Researcher: This site on a bacterial galectin mixes aromatic and aliphatic side chains with charged groups and exposed strand backbone. How does an antibody Fv cover the greasy parts while satisfying the polar ones?

The target sequence: MTTDINEPIKVKLIVGKGSIKIISLFWNNRVIPVESITYRWTTKKGIYPLFHFAVLSNGSVIEIHFNPVYLQWELDRIHMDG

The starting antibody: VH: DVKLVESGGGLVKLGGSLKLSCAASGFTFSRHFMSWVRQTPEKRLELVATISTNGGTLYHPDTMKGRFTISRDNAKNTLYLQMSSLKSEDTALYYCARLGSIDDEDDDYWGQGTTLTVSS VL: DVVMTQTPLSLPVSLGDPASISCRSSQSLLDYFFGTFLHWYLQKPGQSPKLLIYKVSNRASGVPDKFSGSGSGTDFTLKISRVEAEDQGVYFCSQRFDSLHTFGGGTKLEIK

A model of the two together, with the target as the first chain:
């Protein structure tokens, strides 16, 4: 089951040495721990990129993206097993 | 251990159709984006399509649009590639792949491939 | 589409000699936020491609330190300090910046 969310969120992450680690998301006053990044891609919005990540959290796959112009993260959708 | 096994390749006439399958095991298939990558007789590697966990298609090259459809059955741990209107340039070895983020917690996994030969 | 151009296409080397492979992208792969998604793969005879170097210069798990990657923007290089028989195969560069992944044409490395 996939649910479209399309809401701004905060993301806790570490970036360095050619790597990225996403630690947790903050959404609806809840901390959502991230286990791993399972996929990453980039799309265009006009002339600037949007950076997308699929992350695993407690049996769900969550798609998020970063907008570098507004320095904003959004939660795009949540995929749950069953 | 991650295992990807392609099947369904063969000899097909120009304009024909064929459906490739990929049986996945050793991981929770429904949690991963999946791809088909082909290798031409000239050894060139080309991304054919990528599908999200929810079955949305992230990419098809322009030359394959409308002819190739990626799909998945998460209950059967199976990835599919439906091909139609086949052309000679579609002759290739087709790999099923789990192309990871390649960051410190993920890697790429490729099957052995299945061969499609398109004859005149 | 981002075109990846590799040179040379064929690379015969003597056992124990160094080797160098070039890869050029048609567009800059510079990324100020999450790194440059330029990768190198080795396909040994009869095998599928295996990740060798990721994000320009990082060795994949189990890859010996004789393999090194460098470059930025549009120009990238893979170096092998001492070529051994097990290093034979086809080397590919690839960009994985967007959902359209593209590959170089490959470089076949052989012991002469």
């Amino acid at each position: 089951m996939t649910t479209d969310i399309n809401e701004p969120i905060k993301v806790k992450l570490i970036v360095g040495k050619g790597s990225i680690k996403i630690i947790s998301l903050f959404w609806n006053n809840r901390v959502i721990p991230v286990e791993s990044i399972t996929y990453r891609w980039t799309t265009k919005k006009g002339i600037y990129p949007l950076f997308h990540f699929a992350v695993l959290s407690n049996g769900s796959v969550i798609e998020i993206h970063f907008n570098p112009v507004y320095l904003q993260w959004e939660l795009d959708r949540i995929h749950m097993d069953g | 251990d991650v295992k990807l096994v392609e099947s369904g390749g063969g000899l097909v006439k120009l304009g024909g159709s064929l459906k490739l399958s990929c049986a996945a095991s050793g991981f929770t298939f429904s949690r991963h984006f999946m791809s088909w990558v082909r290798q031409t007789p000239e050894k060139r590697l080309e991304l054919v399509a990528t599908i999200s966990t929810n079955g949305g298609t992230l990419y098809h090259p322009d030359t394959m649009k409308g002819r190739f459809t990626i799909s998945r059955d998460n209950a059967k741990n199976t990835l599919y590639l439906q091909m139609s209107s086949l052309k000679s340039e579609d002759t290739a070895l087709y790999y099923c792949a789990r192309l990871g983020s390649i960051d410190d917690e993920d890697d790429d996994y490729w099957g052995q491939g299945t061969t499609l030969t398109v004859s005149s | 589409d981002v075109v990846m151009t590799q040179t040379p296409l064929s690379l015969p080397v003597s056992l124990g000699d160094p080797a160098s492979i070039s890869c050029r992208s048609s567009q800059s792969l510079l990324d100020y936020f999450f790194g440059t998604f330029l990768h190198w793969y080795l396909q040994k005879p009869g095998q599928s491609p295996k990740l060798l170097i990721y994000k320009v210069s990082n060795r994949a798990s189990g890859v010996p330190d004789k393999f090194s990657g460098s470059g930025s923007g549009t120009d990238f290089t893979l170096k092998i300090s001492r070529v051994e028989a097990e290093d034979q195969g086809v080397y590919f560069c690839s960009q994985r910046f967007d959902s359209l992944h593209t590959f170089g044409g490959g470089t076949k490395l052989e012991i002469k």

Modeller: That depends on the position. All structures here are computed rather than measured, as is every verdict on whether binding rises, falls or holds. Numbering runs sequentially along each chain, not by an antibody scheme. Antibody residues are marked heavy-chain or light-chain, and all others belong to the target. Each mutant is built on and compared with the reference, the best design so far.

Researcher: What does heavy-chain D103E do?

Modeller: Predicted affinity is higher. In CDR-H3, the aspartate packs against Ile20 and hydrogen-bonds to its backbone. Glutamate does the same and also reaches Ile37, so the extra methylene probably adds packing without sacrificing the polar contact. This mutant becomes the reference.

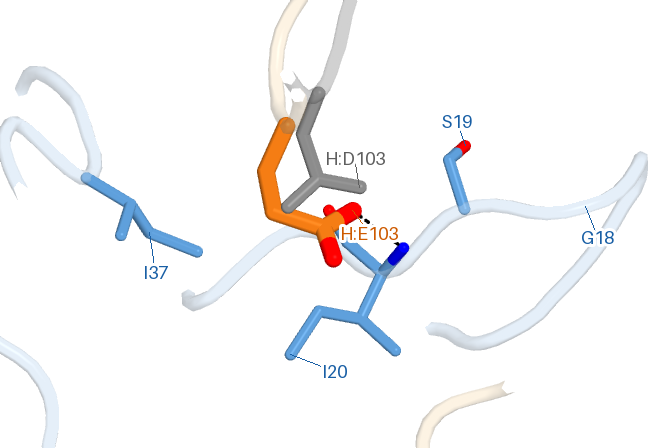
Heavy-chain D103E near Ile20 and Ile37, with the old side chain gray, the new one orange and target residues blue. Dashes in these pictures mark polar contacts in a single prediction; the description keeps to bonds found in a majority of the models.

Researcher: What about heavy-chain R31Y with light-chain F33M?

Modeller: The pair is predicted to stabilize the complex. In CDR-H1, arginine lies against Leu56 and Val61. Tyrosine adds Gly59 and a backbone hydrogen bond to Thr38, while neighboring heavy-chain His32 gains packing on Thr38. In CDR-L1, methionine keeps phenylalanine's contact with Phe66 but gives up Pro68 and Leu71. A ring plausibly suits the nonpolar patch around Leu56, though neither substitution can be credited alone. Both carry forward.

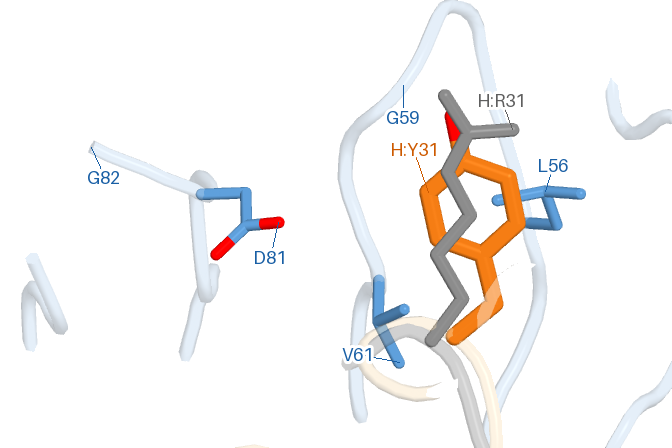
Heavy-chain R31Y with Leu56, Gly59, Val61 and Asp81.

Researcher: And heavy-chain Y31Q with light-chain D31M?

Modeller: Predicted affinity is about unchanged. Glutamine retains Leu56 and Val61 but loses Gly59 and the Thr38 bond. In CDR-L1, methionine keeps aspartate's contact with Phe51 and adds Arg40, and light-chain Ser99 gains a hydrogen bond to the Thr42 backbone. Gains and losses may cancel. The reference stays.

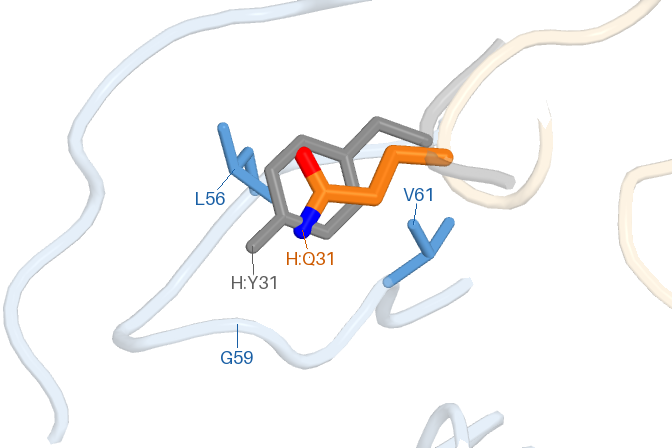
Heavy-chain Y31Q with Leu56, Gly59 and Val61.

Researcher: How does heavy-chain S52K fare with light-chain H101I?

Modeller: It is a better predicted binder. The CDR-H2 serine only grazes Glu63, whereas lysine packs against it and forms a salt bridge, despite the like charge of nearby Arg77. Histidine and isoleucine in CDR-L3 both just brush Tyr39, and heavy-chain Tyr31 loses Val61. The salt bridge is the likeliest explanation, but it is not isolated. Both substitutions join the reference.

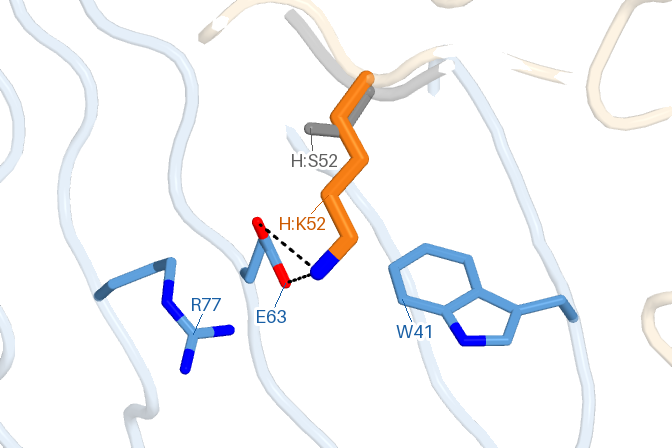
Heavy-chain S52K with Trp41, Glu63 and Arg77.

Researcher: What happens with heavy-chain S101F?

Modeller: It scores level with the reference. This CDR-H3 serine hydrogen-bonds to the Ile37 backbone and rests on Ile37, Thr38 and Tyr39. Phenylalanine trades that bond for a main-chain one with Thr38, and trades Tyr39 for Arg40. Heavy-chain Glu103 also loses its packing. The ring seems to rearrange contacts without net benefit, so serine stays.

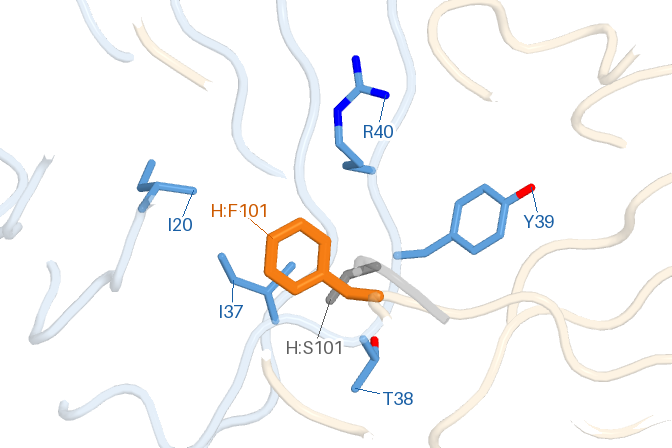
Heavy-chain S101F with Ile37, Thr38, Tyr39 and Arg40.

Researcher: And heavy-chain H32N?

Modeller: Predicted affinity is lower. The CDR-H1 histidine packs against Thr38, which the smaller asparagine hardly reaches. Light-chain Tyr32 also loses Pro49 and Phe51. The imidazole probably supplies a packing surface that a short amide cannot, and histidine is retained.

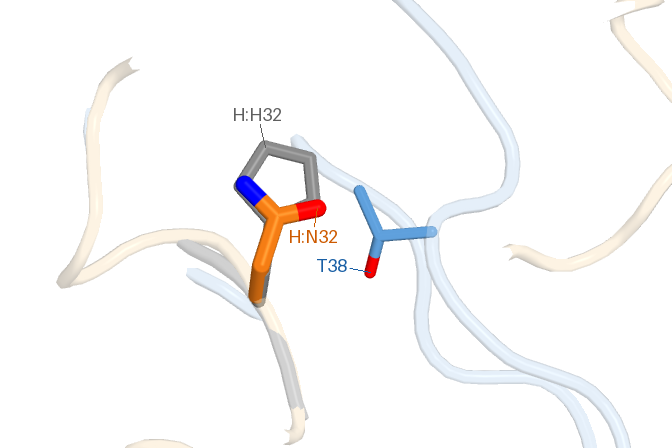
Heavy-chain H32N with Thr38.

Researcher: What about heavy-chain G100N and S101R together?

Modeller: This mutant is a poorer predicted binder. In CDR-H3, glycine skims Thr38, and asparagine finds no lasting partner. Arginine abandons serine's Ile37 bond, instead packing on Tyr39 and Arg40 and bonding to the Arg40 backbone. Heavy-chain Asp104 loses its salt bridge to Lys21 and its own Ile37 bond. Either substitution might be displacing the loop, and neither is kept.

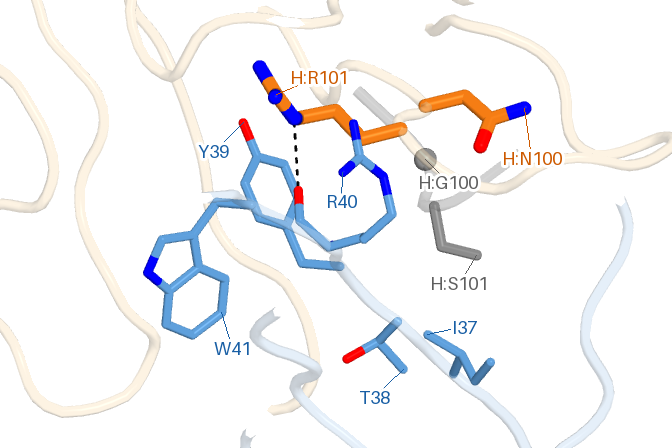
Heavy-chain G100N and S101R with Ile37, Thr38, Tyr39, Arg40 and Trp41.

Researcher: How do heavy-chain Y31N and L58D compare?

Modeller: Together they score far below the reference. Asparagine keeps Leu56 but loses tyrosine's Gly59 contact and Thr38 bond. In CDR-H2, leucine packs against Tyr39 and Trp41, while aspartate makes no stable contact. A short carboxylate is probably a poor partner for those rings, though the two losses cannot be separated. The reference stands.

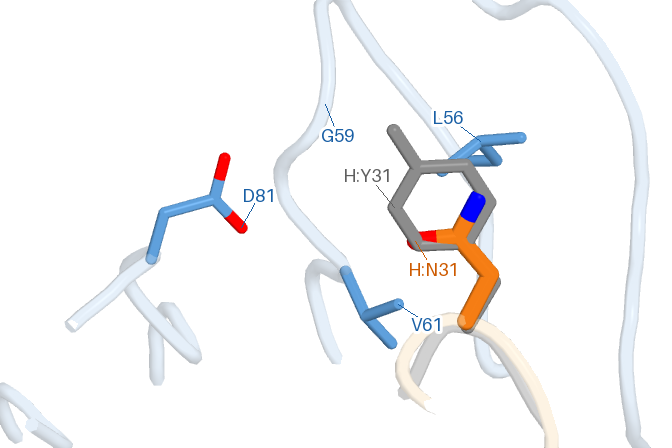
Heavy-chain Y31N with Leu56, Gly59, Val61 and Asp81.

Researcher: And heavy-chain L58I with light-chain F34I?

Modeller: These are predicted to destabilize the complex. The heavy-chain isoleucine still meets Tyr39 and Trp41. In CDR-L1, phenylalanine sits among Ile20, Phe51, Phe53 and Phe66; its replacement loses Phe51 and Phe66 and picks up Arg40. The salt bridge from heavy-chain Asp104 to Lys21 also disappears. Reduced aromatic packing could contribute, but so could these other changes. Both are dropped.

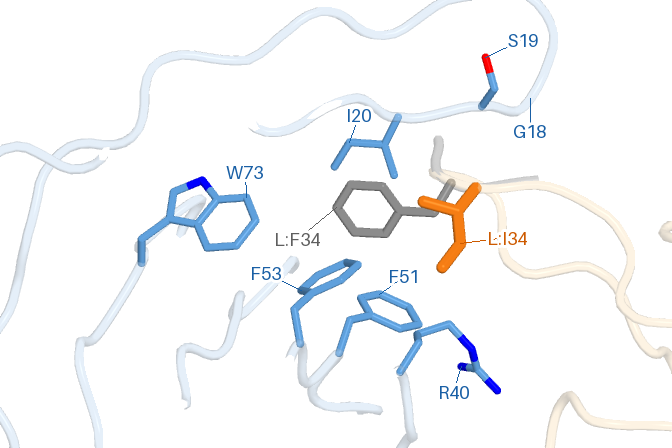
Light-chain F34I with Ile20, Arg40, Phe51 and Phe53.

Researcher: What does heavy-chain L58Y do alone?

Modeller: Predicted affinity is much lower. Tyrosine hydrogen-bonds to Trp41 but gives up leucine's packing on Tyr39 and Trp41. Heavy-chain Thr50 also loses Tyr39, and heavy-chain Ser30 its bond to Asp81. This spot appears to favor a compact nonpolar side chain over a larger, polar-tipped ring. Leucine stays.

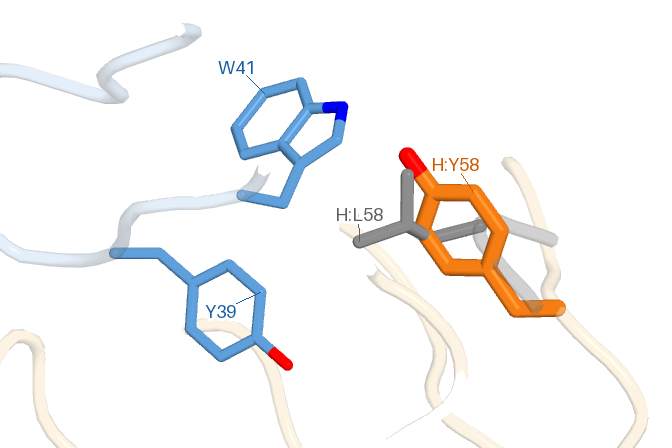
Heavy-chain L58Y with Tyr39 and Trp41.

Researcher: And heavy-chain Y31P?

Modeller: It is a much poorer predicted binder. Proline preserves the backbone bond to Thr38 but leaves Leu56 and Gly59, and heavy-chain Thr53 loses its hydrogen bond to His79. That backbone bond evidently is not enough. Proline may lack the reach to cover the patch, or may constrain the loop. Tyrosine remains.

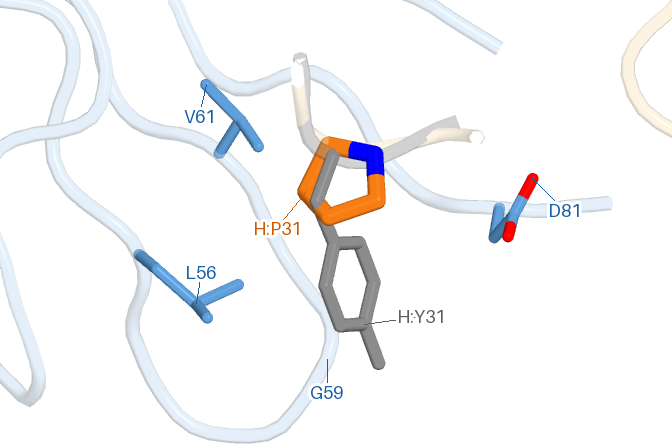
Heavy-chain Y31P with Leu56, Gly59, Val61 and Asp81.

Researcher: What about heavy-chain E103M with D104A?

Modeller: The mutant scores below the reference. Methionine keeps glutamate's packing on Ile20 and Ile37, bonds to Ile20 through its main chain, and adds Arg40 and Phe53. Alanine forfeits everything the aspartate provides: the Lys21 salt bridge, Ser36 packing and the Ile37 backbone bond. The extra nonpolar contact apparently cannot make up for removing these CDR-H3 acids, so both acids stay.

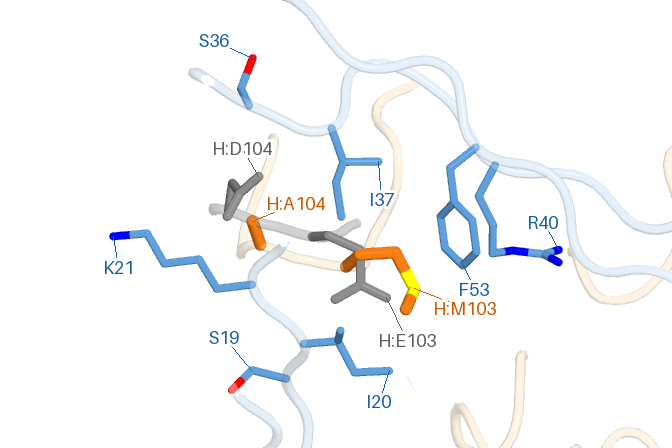
Heavy-chain E103M and D104A with Ile20, Lys21, Ser36, Ile37, Arg40 and Phe53.

Researcher: How do heavy-chain T53K and S101K fare?

Modeller: They are predicted to destabilize the complex greatly. In CDR-H2, lysine exchanges threonine's His79 hydrogen bond for a salt bridge to Asp81 and packing on Val61, His79 and Met80. However, heavy-chain Ser30 loses its Asp81 bond and heavy-chain Tyr31 its Thr38 bond. The CDR-H3 lysine keeps only packing on Ile37. A new salt bridge may not repay the hydrogen bonds lost, although the cost could come from either lysine. Neither carries forward.

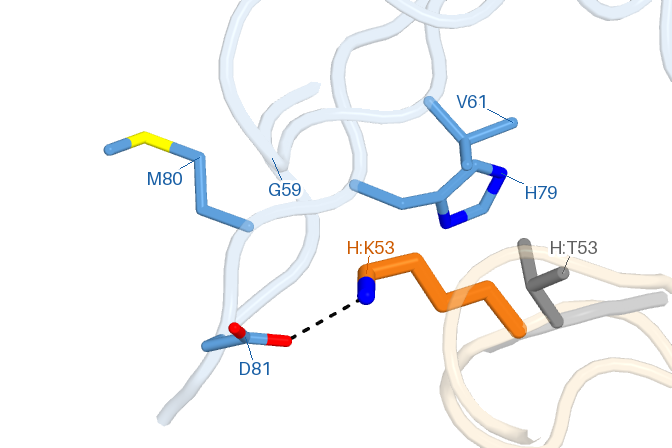
Heavy-chain T53K with Val61, His79, Met80 and Asp81.

Researcher: And light-chain K55G?

Modeller: Predicted affinity falls. The CDR-L2 lysine hydrogen-bonds to the Gly18 backbone, and glycine has no side chain to replace it. Heavy-chain Glu103 shifts from Ile20 toward Ser36 and Ile37, and heavy-chain Asp104 loses its Lys21 salt bridge. The lysine may therefore help position CDR-H3 as well, and it is retained.

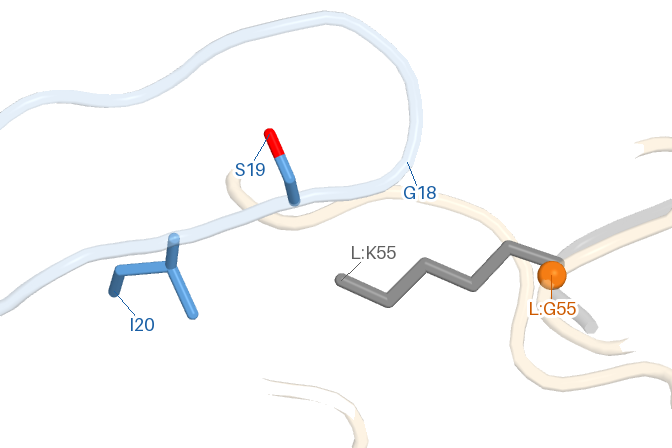
Light-chain K55G with Gly18, Ser19 and Ile20.

Researcher: What does light-chain D98E do?

Modeller: It scores about the same as the reference. The CDR-L3 aspartate lightly touches Arg40 and Thr42, and glutamate just brushes Thr42. Lengthening this peripheral acid seems to reach nothing useful, so the reference is unchanged.

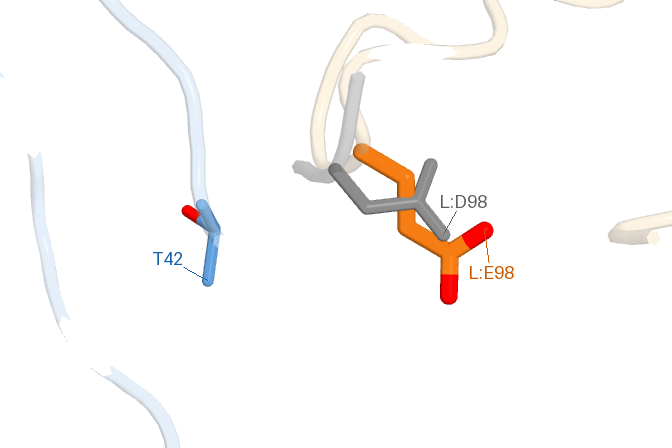
Light-chain D98E with Thr42.

Researcher: And light-chain F34S with S99V?

Modeller: Predicted affinity holds roughly steady. The new serine keeps Ile20 but loses Phe51, Phe53 and Phe66. In CDR-L3, valine replaces a marginally engaged serine, packing on Trp41 and making a main-chain bond with Thr42. Light-chain Asp31 also gains a salt bridge to Arg40. These gains may offset the missing ring, which is thus not indispensable in every setting. The reference stays.

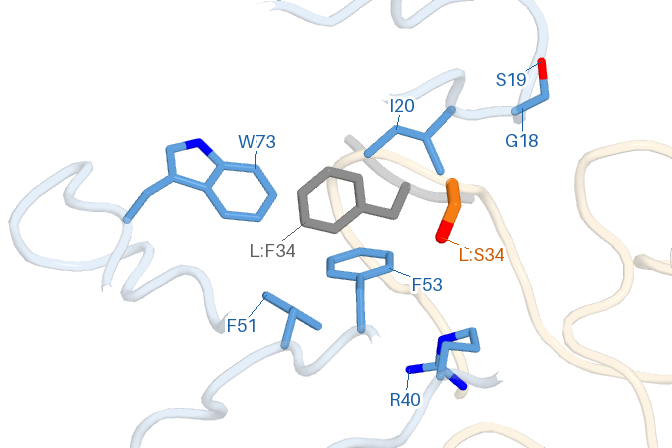
Light-chain F34S with Ile20, Arg40, Phe51 and Phe53.

Researcher: Which design comes out best overall?

Modeller: The one carrying heavy-chain R31Y, S52K and D103E with light-chain F33M and H101I. Its predicted affinity is far higher than the starting antibody's, and its interface is modelled with confidence.

Its sequence: VH: DVKLVESGGGLVKLGGSLKLSCAASGFTFSYHFMSWVRQTPEKRLELVATIKTNGGTLYHPDTMKGRFTISRDNAKNTLYLQMSSLKSEDTALYYCARLGSIEDEDDDYWGQGTTLTVSS VL: DVVMTQTPLSLPVSLGDPASISCRSSQSLLDYMFGTFLHWYLQKPGQSPKLLIYKVSNRASGVPDKFSGSGSGTDFTLKISRVEAEDQGVYFCSQRFDSLITFGGGTKLEIK

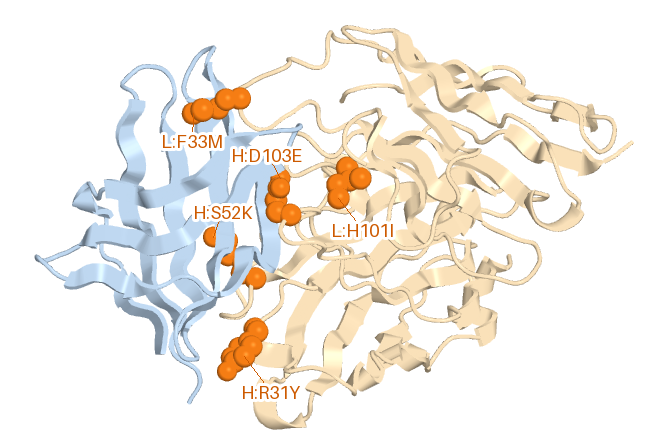
The whole final complex, with the target pale blue, the antibody pale orange and side chains that differ from the start as orange spheres.

Researcher: So what does this target want from a binder?

Modeller: The predictions favor compact nonpolar packing from heavy-chain Leu58 on Tyr39 and Trp41, and the ring of heavy-chain His32 on Thr38. Heavy-chain position 31 needs enough reach to cover the Leu56 patch; tyrosine serves, and glutamine is tolerated in one pairing. Light-chain Phe34 fills the aromatic cluster around Phe51 and Phe53, though its loss appears compensable.

Around these, they favor well-placed polar groups: heavy-chain Lys52 facing Glu63, Thr53 of that chain bonding to His79, heavy-chain Asp104 facing Lys21, and heavy-chain Glu103 and light-chain Lys55 bonding to the backbone of Ile20 and Gly18, respectively. Heavy-chain Ser101 suits the Ile37 backbone, with phenylalanine no better.

They disfavor proline at heavy-chain 31, tyrosine at heavy-chain 58, asparagine at heavy-chain 32 and glycine at light-chain 55. On evidence from paired substitutions only, they also argue against aspartate at heavy-chain 58, long basic side chains at heavy-chain 53 or 101, and stripping the acids from heavy-chain 103 and 104.